# Designing a nanobody against a hemerythrin-like protein

A phenylalanine sits on a helix of this target, a hemerythrin-like domain-containing protein from Dacrymycetaceae, and the starting nanobody reaches its ring from both CDR2 and CDR3. All structures and binding outcomes here come from computer prediction, not experiment.

Target: MNMSDSRWARVSDKLATFHGFLAAQLDATYDLADGTFQRRGMSLQTFISEVADFKRQLETHINTEARHIYPMLAQRMPAFTPGQRLSGAHGVVRRGVDGIESIIAKTTANPASYNGGELRQCIDSFRSTLYALFADELRELHPANMQRYWSLNEVIALPV

Starting nanobody: QVQLQESGGGLVQAGGSLRLSCAASGRTSDIKIMGWFRQAPGKEREFVAAIVLGVGYTKYVDSVKGRFTISRDNSKNTVYLEMNSLKPEDTAVYYCGAKKSYSGVYPLPGDVDYWGQGTQVTVSS

Structure prediction before any mutation:
């Protein structure tokens, strides 16, 4: 496909940056969850604070997509309409976010209850869906596909 | 390959304000996170604040929340730390740090790829 102007990739590049950040935070959280955080010099309190930061960033990203980005794109791009595959993946991820919040609350109330296997199992319940969502979003936002629905000036002006 | 240059340090009375700047030069396109650490005499270098470039997420150590603000000037590859309501315990050498990847649990000093030379901040009572 001819991608002669890099600005066609503006939206996909922006999302890929968010995807890279979120994936790195998820992977770090998963790797540390089994108590490895202690080897890195982190207290449980510090680790749970980092888990809360990750949860908040993931939640904010999914909410921004659902409330602002998807409705905007759905005006021309069918893949972003409610009830489609991409929107359904948000539901799975949001349930994972709720699960992480429950683990944070339980651990904060009773630190001795912390269970790294429980946290990993929660992440496992949505991780593959999240990564598939990331890939599917970038495929739909590929410059060649954007050219089917938008002018270059419209892509430049999209509020992402 | 990346050089970080801090500026803006100095002496200020308690309750006062300072603005630190960190200018990045060289191969700056690889930088993903920039931030500030500080080291008081006889203490270990500690995290102060960070900003995830491109994403805009900011993080602060609890002792500075509400008083310090980290921000970025995209056009100049410059990160700022606005420090308000300064206290004597904020006295330290402040270091700019940069990371080439999002990986690791930010904000450990061992995960920083590039350091500035530091700038002294002294808050008198």
């Amino acid at each position: 496909m001819n991608m002669s102007d890099s600005r066609w990739a503006r939206v996909s590049d922006k999302l890929a940056t968010f995807h890279g950040f979120l994936a790195a935070q998820l992977d770090a959280t998963y790797d540390l969850a089994d108590g490895t955080f202690q080897r890195r010099g982190m207290s449980l309190q510090t680790f749970i604070s980092e888990v809360a930061d990750f949860k908040r960033q993931l939640e904010t990203h999914i909410n921004t997509e659902a409330r602002h980005i998807y409705p905007m794109l759905a005006q021309r791009m069918p893949a972003f309409t409610p009830g489609q595959r991409l929107s359904g993946a948000h539901g799975v991820v949001r349930r994972g976010v709720d699960g992480i919040e429950s683990i944070i609350a339980k651990t904060t109330a009773n630190p001795a209850s912390y269970n790294g296997g429980e946290l990993r199992q929660c992440i496992d319940s949505f991780r593959s869906t999240l990564y598939a969502l990331f890939a599917d979003e970038l495929r739909e936002l590929h410059p060649a596909n954007m050219q089917r629905y938008w002018s270059l000036n419209e892509v430049i002006a999209l509020p992402v | 390959q990346v050089q970080l240059q801090e500026s803006g340090g100095g002496l200020v009375q308690a309750g006062g304000s300072l603005r630190l700047s960190c200018a990045a030069s060289g191969r700056t396109s690889d930088i993903k996170i920039m931030g500030w650490f500080r080291q008081a005499p006889g203490k270990e270098r500690e995290f102060v604040a960070a900003i995830v470039l491109g994403v805009g997420y900011t993080k602060y150590v609890d002792s500075v929340k509400g008083r310090f603000t980290i921000s970025r000037d995209n056009s100049k590859n410059t990160v700022y730390l606005e420090m308000n309501s300064l206290k004597p315990e904020d006295t330290a050498v402040y270091y700019c740090g940069a990371k080439k990847s999002y990986s690791g649990v930010y904000p450990l000093p061992g995960d920083v790829d590039y350091w500035g030379q530091g700038t002294q901040v002294t808050v008198s009572s």

Numbering runs sequentially along each chain and follows no antibody scheme. That phenylalanine is the target's F21, touched by the binder's V52, V55 and Y57 in CDR2 and Y102 in CDR3. Nearby, the binder's K59 forms salt bridges with target E50 and D53, and its D111 pairs with target R40.

Every edit is to the binder, and each variant is built on the current lead, the best design so far.

## Y102R

Carrying Y102R, the binder is predicted to attach far less firmly. The CDR3 tyrosine lies against target G20 and F21, where glycine's missing side chain leaves room for a flat ring. With arginine, no reliable pose emerges, suggesting that a flexible, charged chain suits this patch poorly.

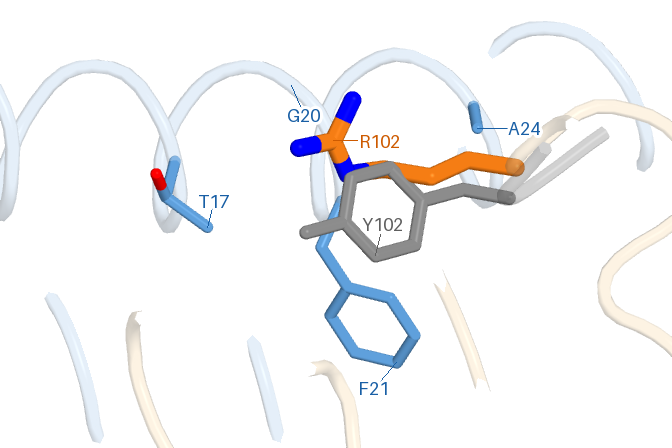
Y102R near T17, G20, F21 and A24, with the old side chain gray, the new one orange and target residues blue. Only one of the repeated predictions is pictured each time, with dashes for its possible hydrogen bonds; the text goes by what most predictions agree on, which may be fewer bonds.

## D111W

Following D111W, the target is expected to be bound worse than by the current lead. Tryptophan cannot reproduce this CDR3 aspartate's salt bridge with target R40, and the pose becomes uncertain. The lost charge pairing is a likely cause.

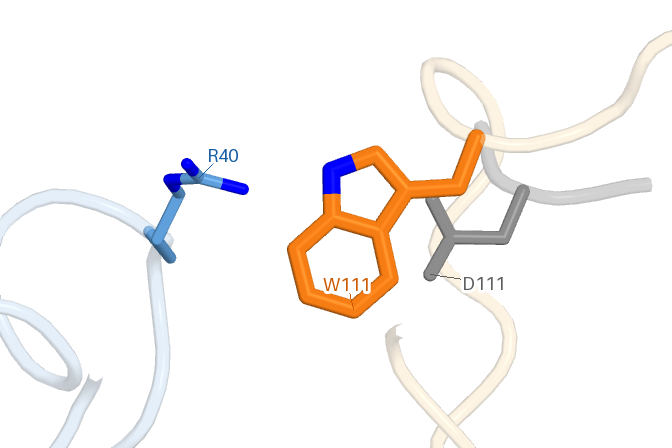
D111W beside target R40.

## V55I and Y102R

The predicted effect of V55I with Y102R is a large reduction in binding. V55 rests on target T17, F18 and F21, and Y102 on G20 and F21, but the variant has no dependable pose. Y102R alone already does comparable damage, so this says little about isoleucine.

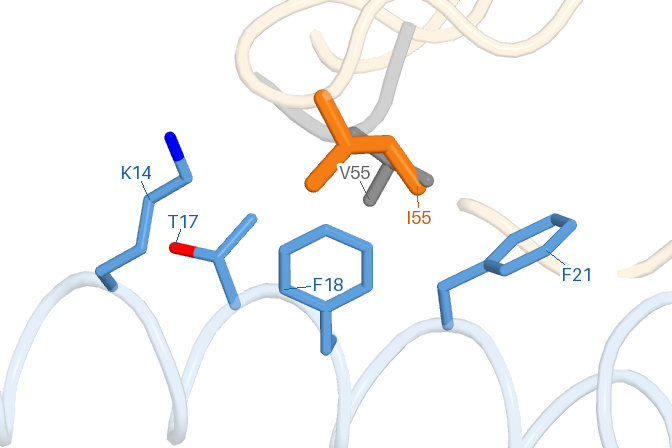
V55I laid onto the earlier pose, near target K14, T17, F18 and F21.

## V55A

The computed outcome for V55A is a heavy loss. Alanine lacks the branches that valine sets against target T17, F18 and F21, and the binder cannot be placed with confidence. This largely hydrophobic patch seems to need more side chain to cover it.

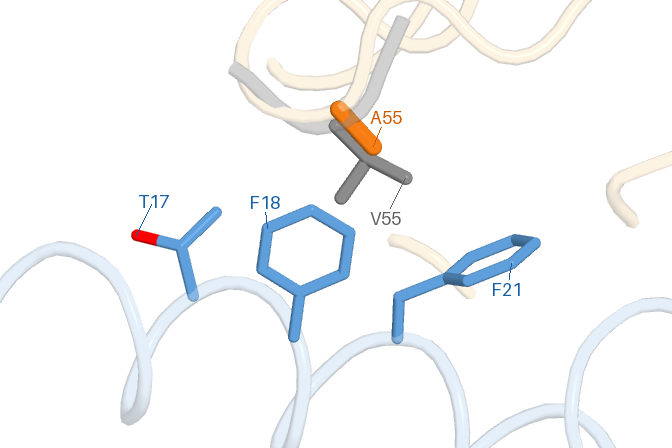
V55A laid onto the earlier pose, near target T17, F18 and F21.

## D111Y

Set against the current lead, D111Y is far inferior in modelled binding. The salt bridge partner for target R40 is gone again, as is a trustworthy pose. Aromatic rings can stack on arginine, but neither ring tried here appears to replace the negative charge.

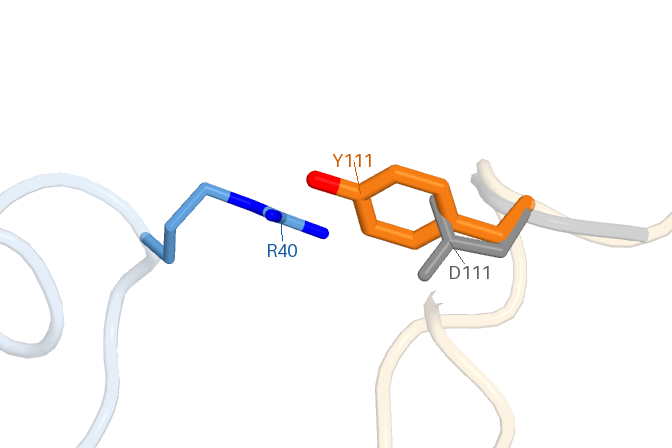
D111Y laid onto the earlier pose, beside target R40.

## V55I and Y106H

Here's the deal with V55I plus Y106H: the variant is predicted to bind better. I55 keeps valine's contacts with target T17, F18 and F21. In CDR3, Y106 only grazes target E50, whereas H106 hydrogen-bonds to it and packs against M42, T46 and E50. The binder's Y102 also gains a backbone hydrogen bond to target Q25.

This comparison cannot divide the credit between the edits. Both carry forward into the new lead.

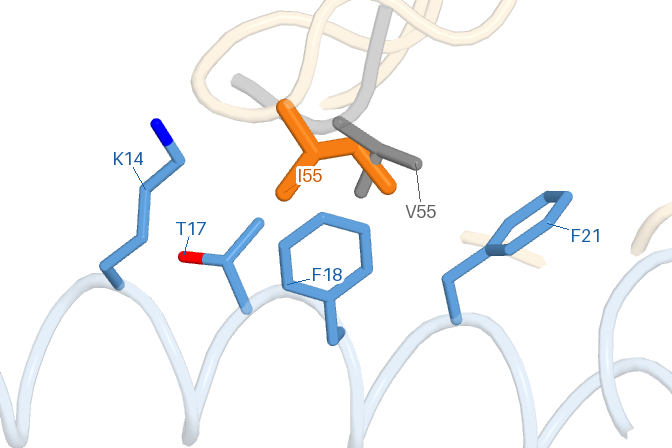
V55I near target K14, T17, F18 and F21.

## V105I

With V105I, the binder should attach more firmly, according to the prediction. In the current lead, this CDR3 valine touches target A28, L32, M42 and E50. Isoleucine keeps L32 and E50 and trades the others for Q25 and F47. Its extra carbon plausibly reaches further into the hydrophobic space around L32 and F47. The edit joins the lead.

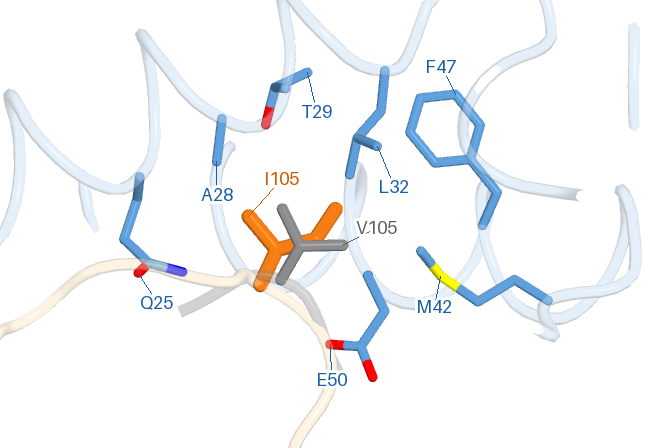
V105I among target Q25, A28, L32, M42, F47 and E50.

## H106Y

After H106Y, the target is predicted to be bound less well. The restored tyrosine packs against target M42, T46 and E50 but lacks histidine's hydrogen bond to E50. This isolates a benefit of histidine, probably because its ring nitrogen is well placed for that bond.

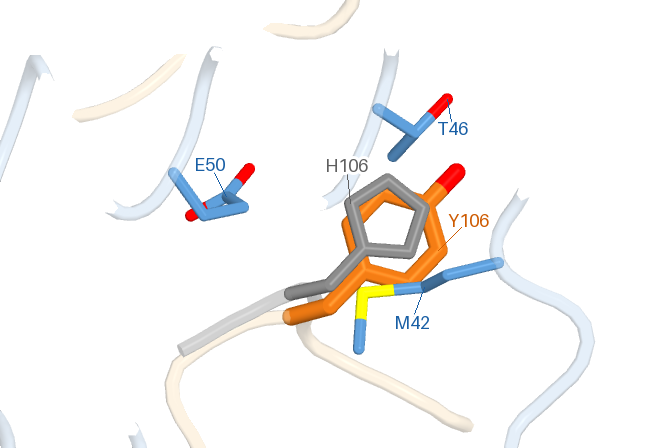
H106Y near target M42, T46 and E50.

## P107L

P107L sharply reduces computed binding. The CDR3 proline only brushes target E50, and leucine makes no lasting contact, yet the binder's I105 loses its packing on Q25, L32 and F47. Proline's rigid backbone may hold the loop in the shape that I105 needs.

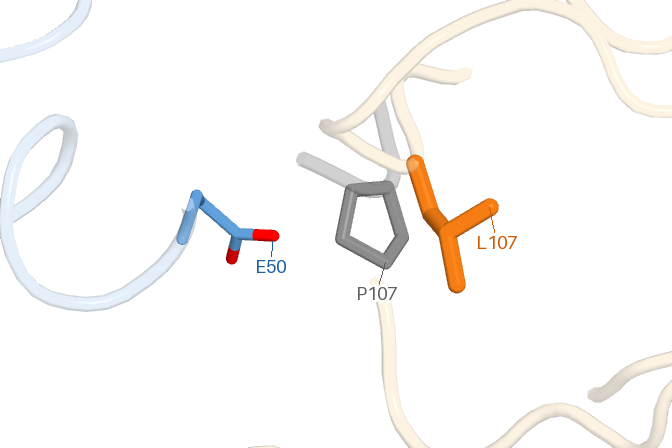
P107L near target E50.

## I105A

The predicted outcome for I105A is a large loss. Isoleucine nestles against target Q25, L32, F47 and E50, while alanine merely skims Q25, A28 and E50. A lone methyl group appears too short to reach the hydrophobic residues.

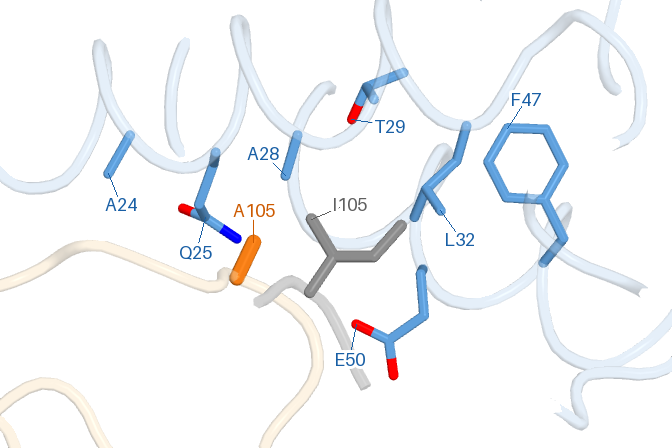
I105A near target Q25, A28, L32, F47 and E50.

## Y57L and K59F

Beside the current lead, Y57L with K59F is far inferior in predicted binding. L57 still touches target F21 and Q57, but F59 gives up lysine's salt bridges with E50 and D53 and finds no stable contact. The pose shifts: the binder's Y102 gains target T17, while I105 leaves L32, F47 and E50. Losing the charge is a plausible cause, though neither edit is isolated.

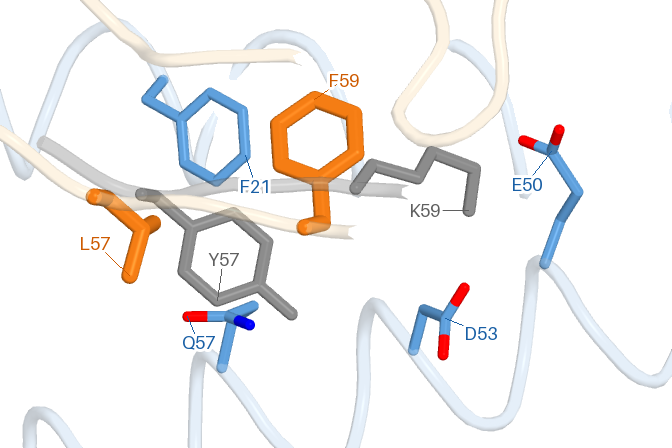
Y57L and K59F near target F21, E50, D53 and Q57.

## Y57F

Y57F is expected to bind the target worse. Phenylalanine keeps tyrosine's packing on target F21 and Q57 and adds F18, so the contacts do not explain the drop. The missing hydroxyl could matter: Y57 hydrogen-bonds to target D53 in the starting design, although that bond is not seen in the current lead.

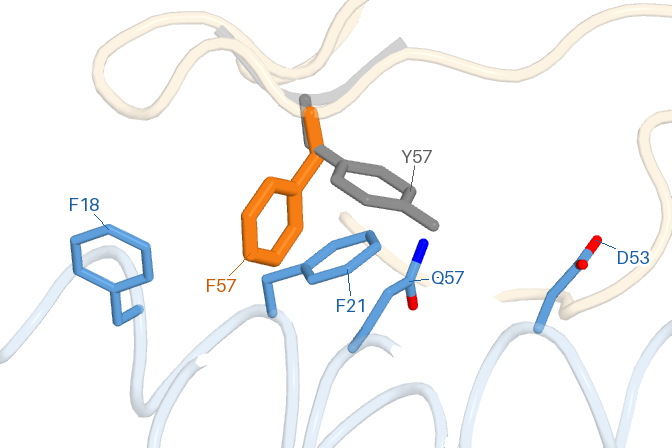
Y57F near target F18, F21, D53 and Q57.

## I105N

Carrying I105N, the binder is modelled as attaching much less firmly. Asparagine hydrogen-bonds to target T29 and still touches E50, but abandons Q25, L32 and F47. The new polar bond apparently cannot pay for the lost hydrophobic packing.

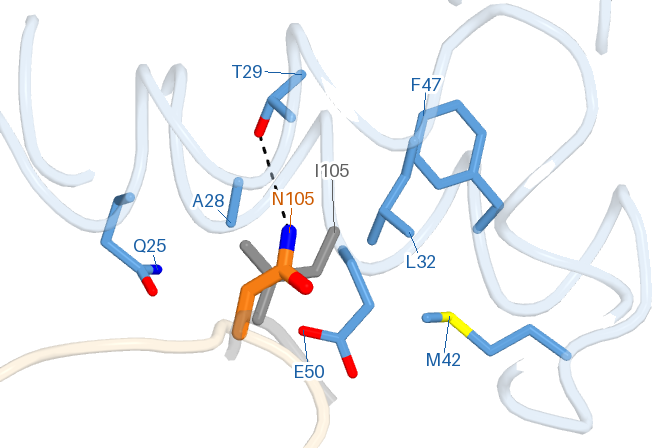
I105N near target Q25, T29, L32, F47 and E50.

## Y102E

Following Y102E, the target is predicted to be bound far worse. Where tyrosine packs on target G20 and F21, glutamate makes only glancing contact with those residues, A24 and Q25. The binder's I105 also slips off L32 and F47. With both charges faring badly, the uncharged ring looks important.

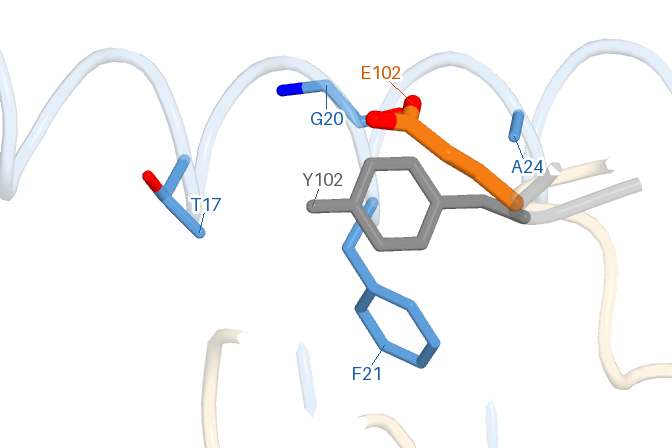
Y102E near target T17, G20, F21 and A24.

## I55A and Y102K

The computed effect of I55A with Y102K is a steep reduction in binding. These edits replace the side chains covering target T17, F18, G20 and F21, and no convincing pose remains. Their shares cannot be separated, but the result fits the earlier losses from alanine at 55 and charge at 102.

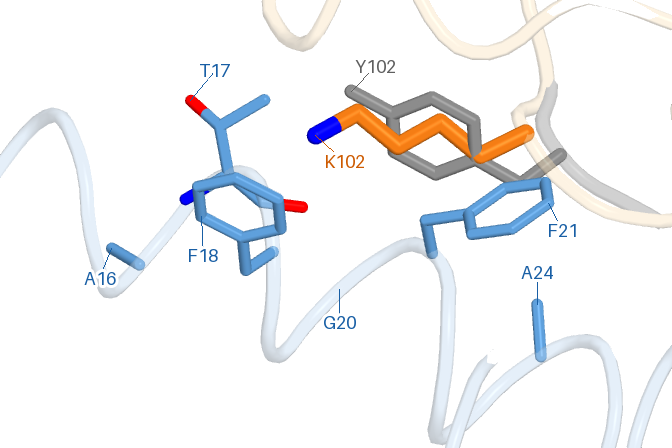
Y102K laid onto the earlier pose, near target T17, F18, G20 and F21.

## G104R

For G104R, the modelled outcome is a major loss. The CDR3 glycine lightly touches target Q25, A28 and R40, and arginine just as lightly touches Q25, A28 and E50. Meanwhile the binder's I105 loses L32, F47 and E50. The long, charged chain seems to unseat its neighbour without finding a good hold itself.

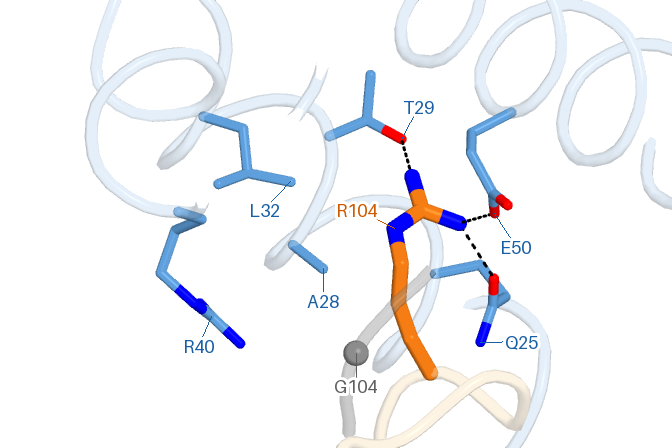
G104R near target Q25, A28, L32, R40 and E50.

## G104V

Compared with the current lead, G104V is far superior in predicted binding. In place of glycine's faint contacts, valine packs on target F21 and makes a backbone hydrogen bond to Q25. A compact hydrophobic group appears to suit the space beside the ring.

Other contacts rearrange. The binder's Y102 gains target T17, I105 forms a backbone hydrogen bond to R40, and H106 bonds to R40's backbone. K59 loses its salt bridge with D53, I105 its packing on Q25, and H106 its earlier hydrogen bond to E50. The edit carries forward.

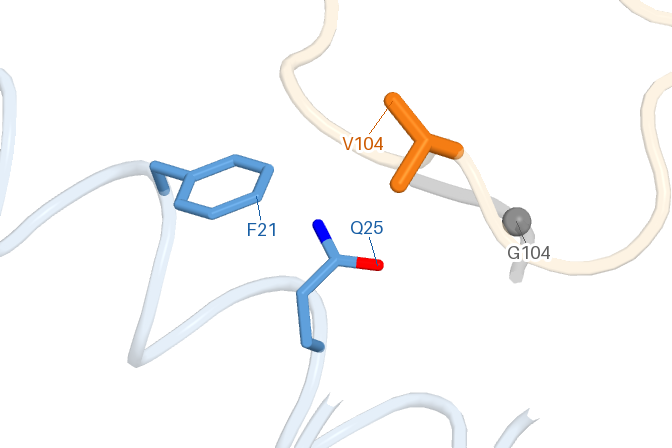
G104V near target F21 and Q25, with the old binder laid onto the new pose.

## I105D

As for I105D, it is predicted to bind far worse. Isoleucine now packs on target L32 and E50 and bonds to R40 through its backbone, while aspartate leaves no credible pose. A negative charge beside hydrophobic L32 and acidic E50 is probably unfavorable on both fronts.

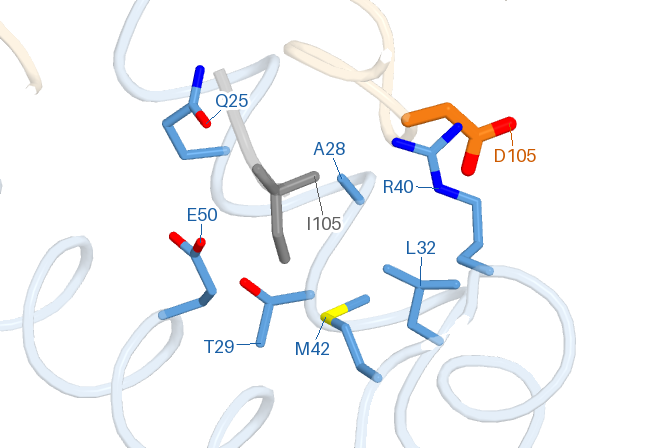
I105D laid onto the earlier pose, near target L32, R40, M42 and E50.

## What this target wants

The best design carries V55I, G104V, V105I and Y106H. It is predicted to bind far better than the start, with a confidently modelled interface.

Final nanobody: QVQLQESGGGLVQAGGSLRLSCAASGRTSDIKIMGWFRQAPGKEREFVAAIVLGIGYTKYVDSVKGRFTISRDNSKNTVYLEMNSLKPEDTAVYYCGAKKSYSVIHPLPGDVDYWGQGTQVTVSS

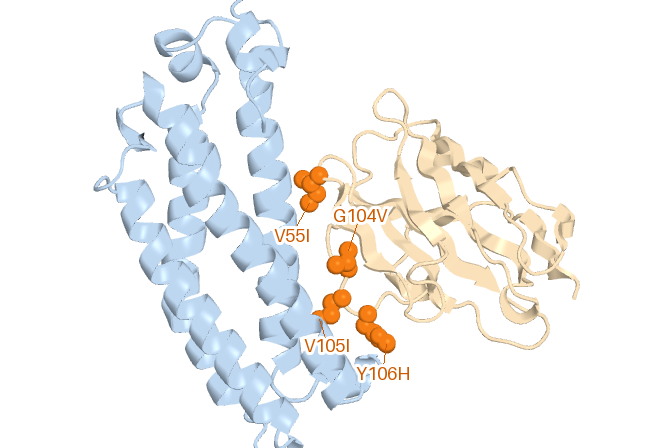
The final complex, with the target pale blue, the binder pale orange and side chains that differ from the start as orange spheres.

The predictions favor surrounding target F21 with hydrophobic and aromatic binder side chains: valine or isoleucine at 55, tyrosine at 57 and 102, and valine at 104. V52 also touches the ring but is untested. Toward target L32, they favor isoleucine at 105, followed by histidine at 106 near R40, M42 and E50, and proline at 107, probably for loop shape.

They also favor keeping the charge pairs, binder D111 with target R40 and binder K59 with target E50, although K59 is only tested alongside another edit.

The changes they disfavor are alanine at 55 or 105, charge at 102, arginine at 104, polar or acidic side chains at 105, aromatic rings at 111, and removal of the hydroxyl at 57.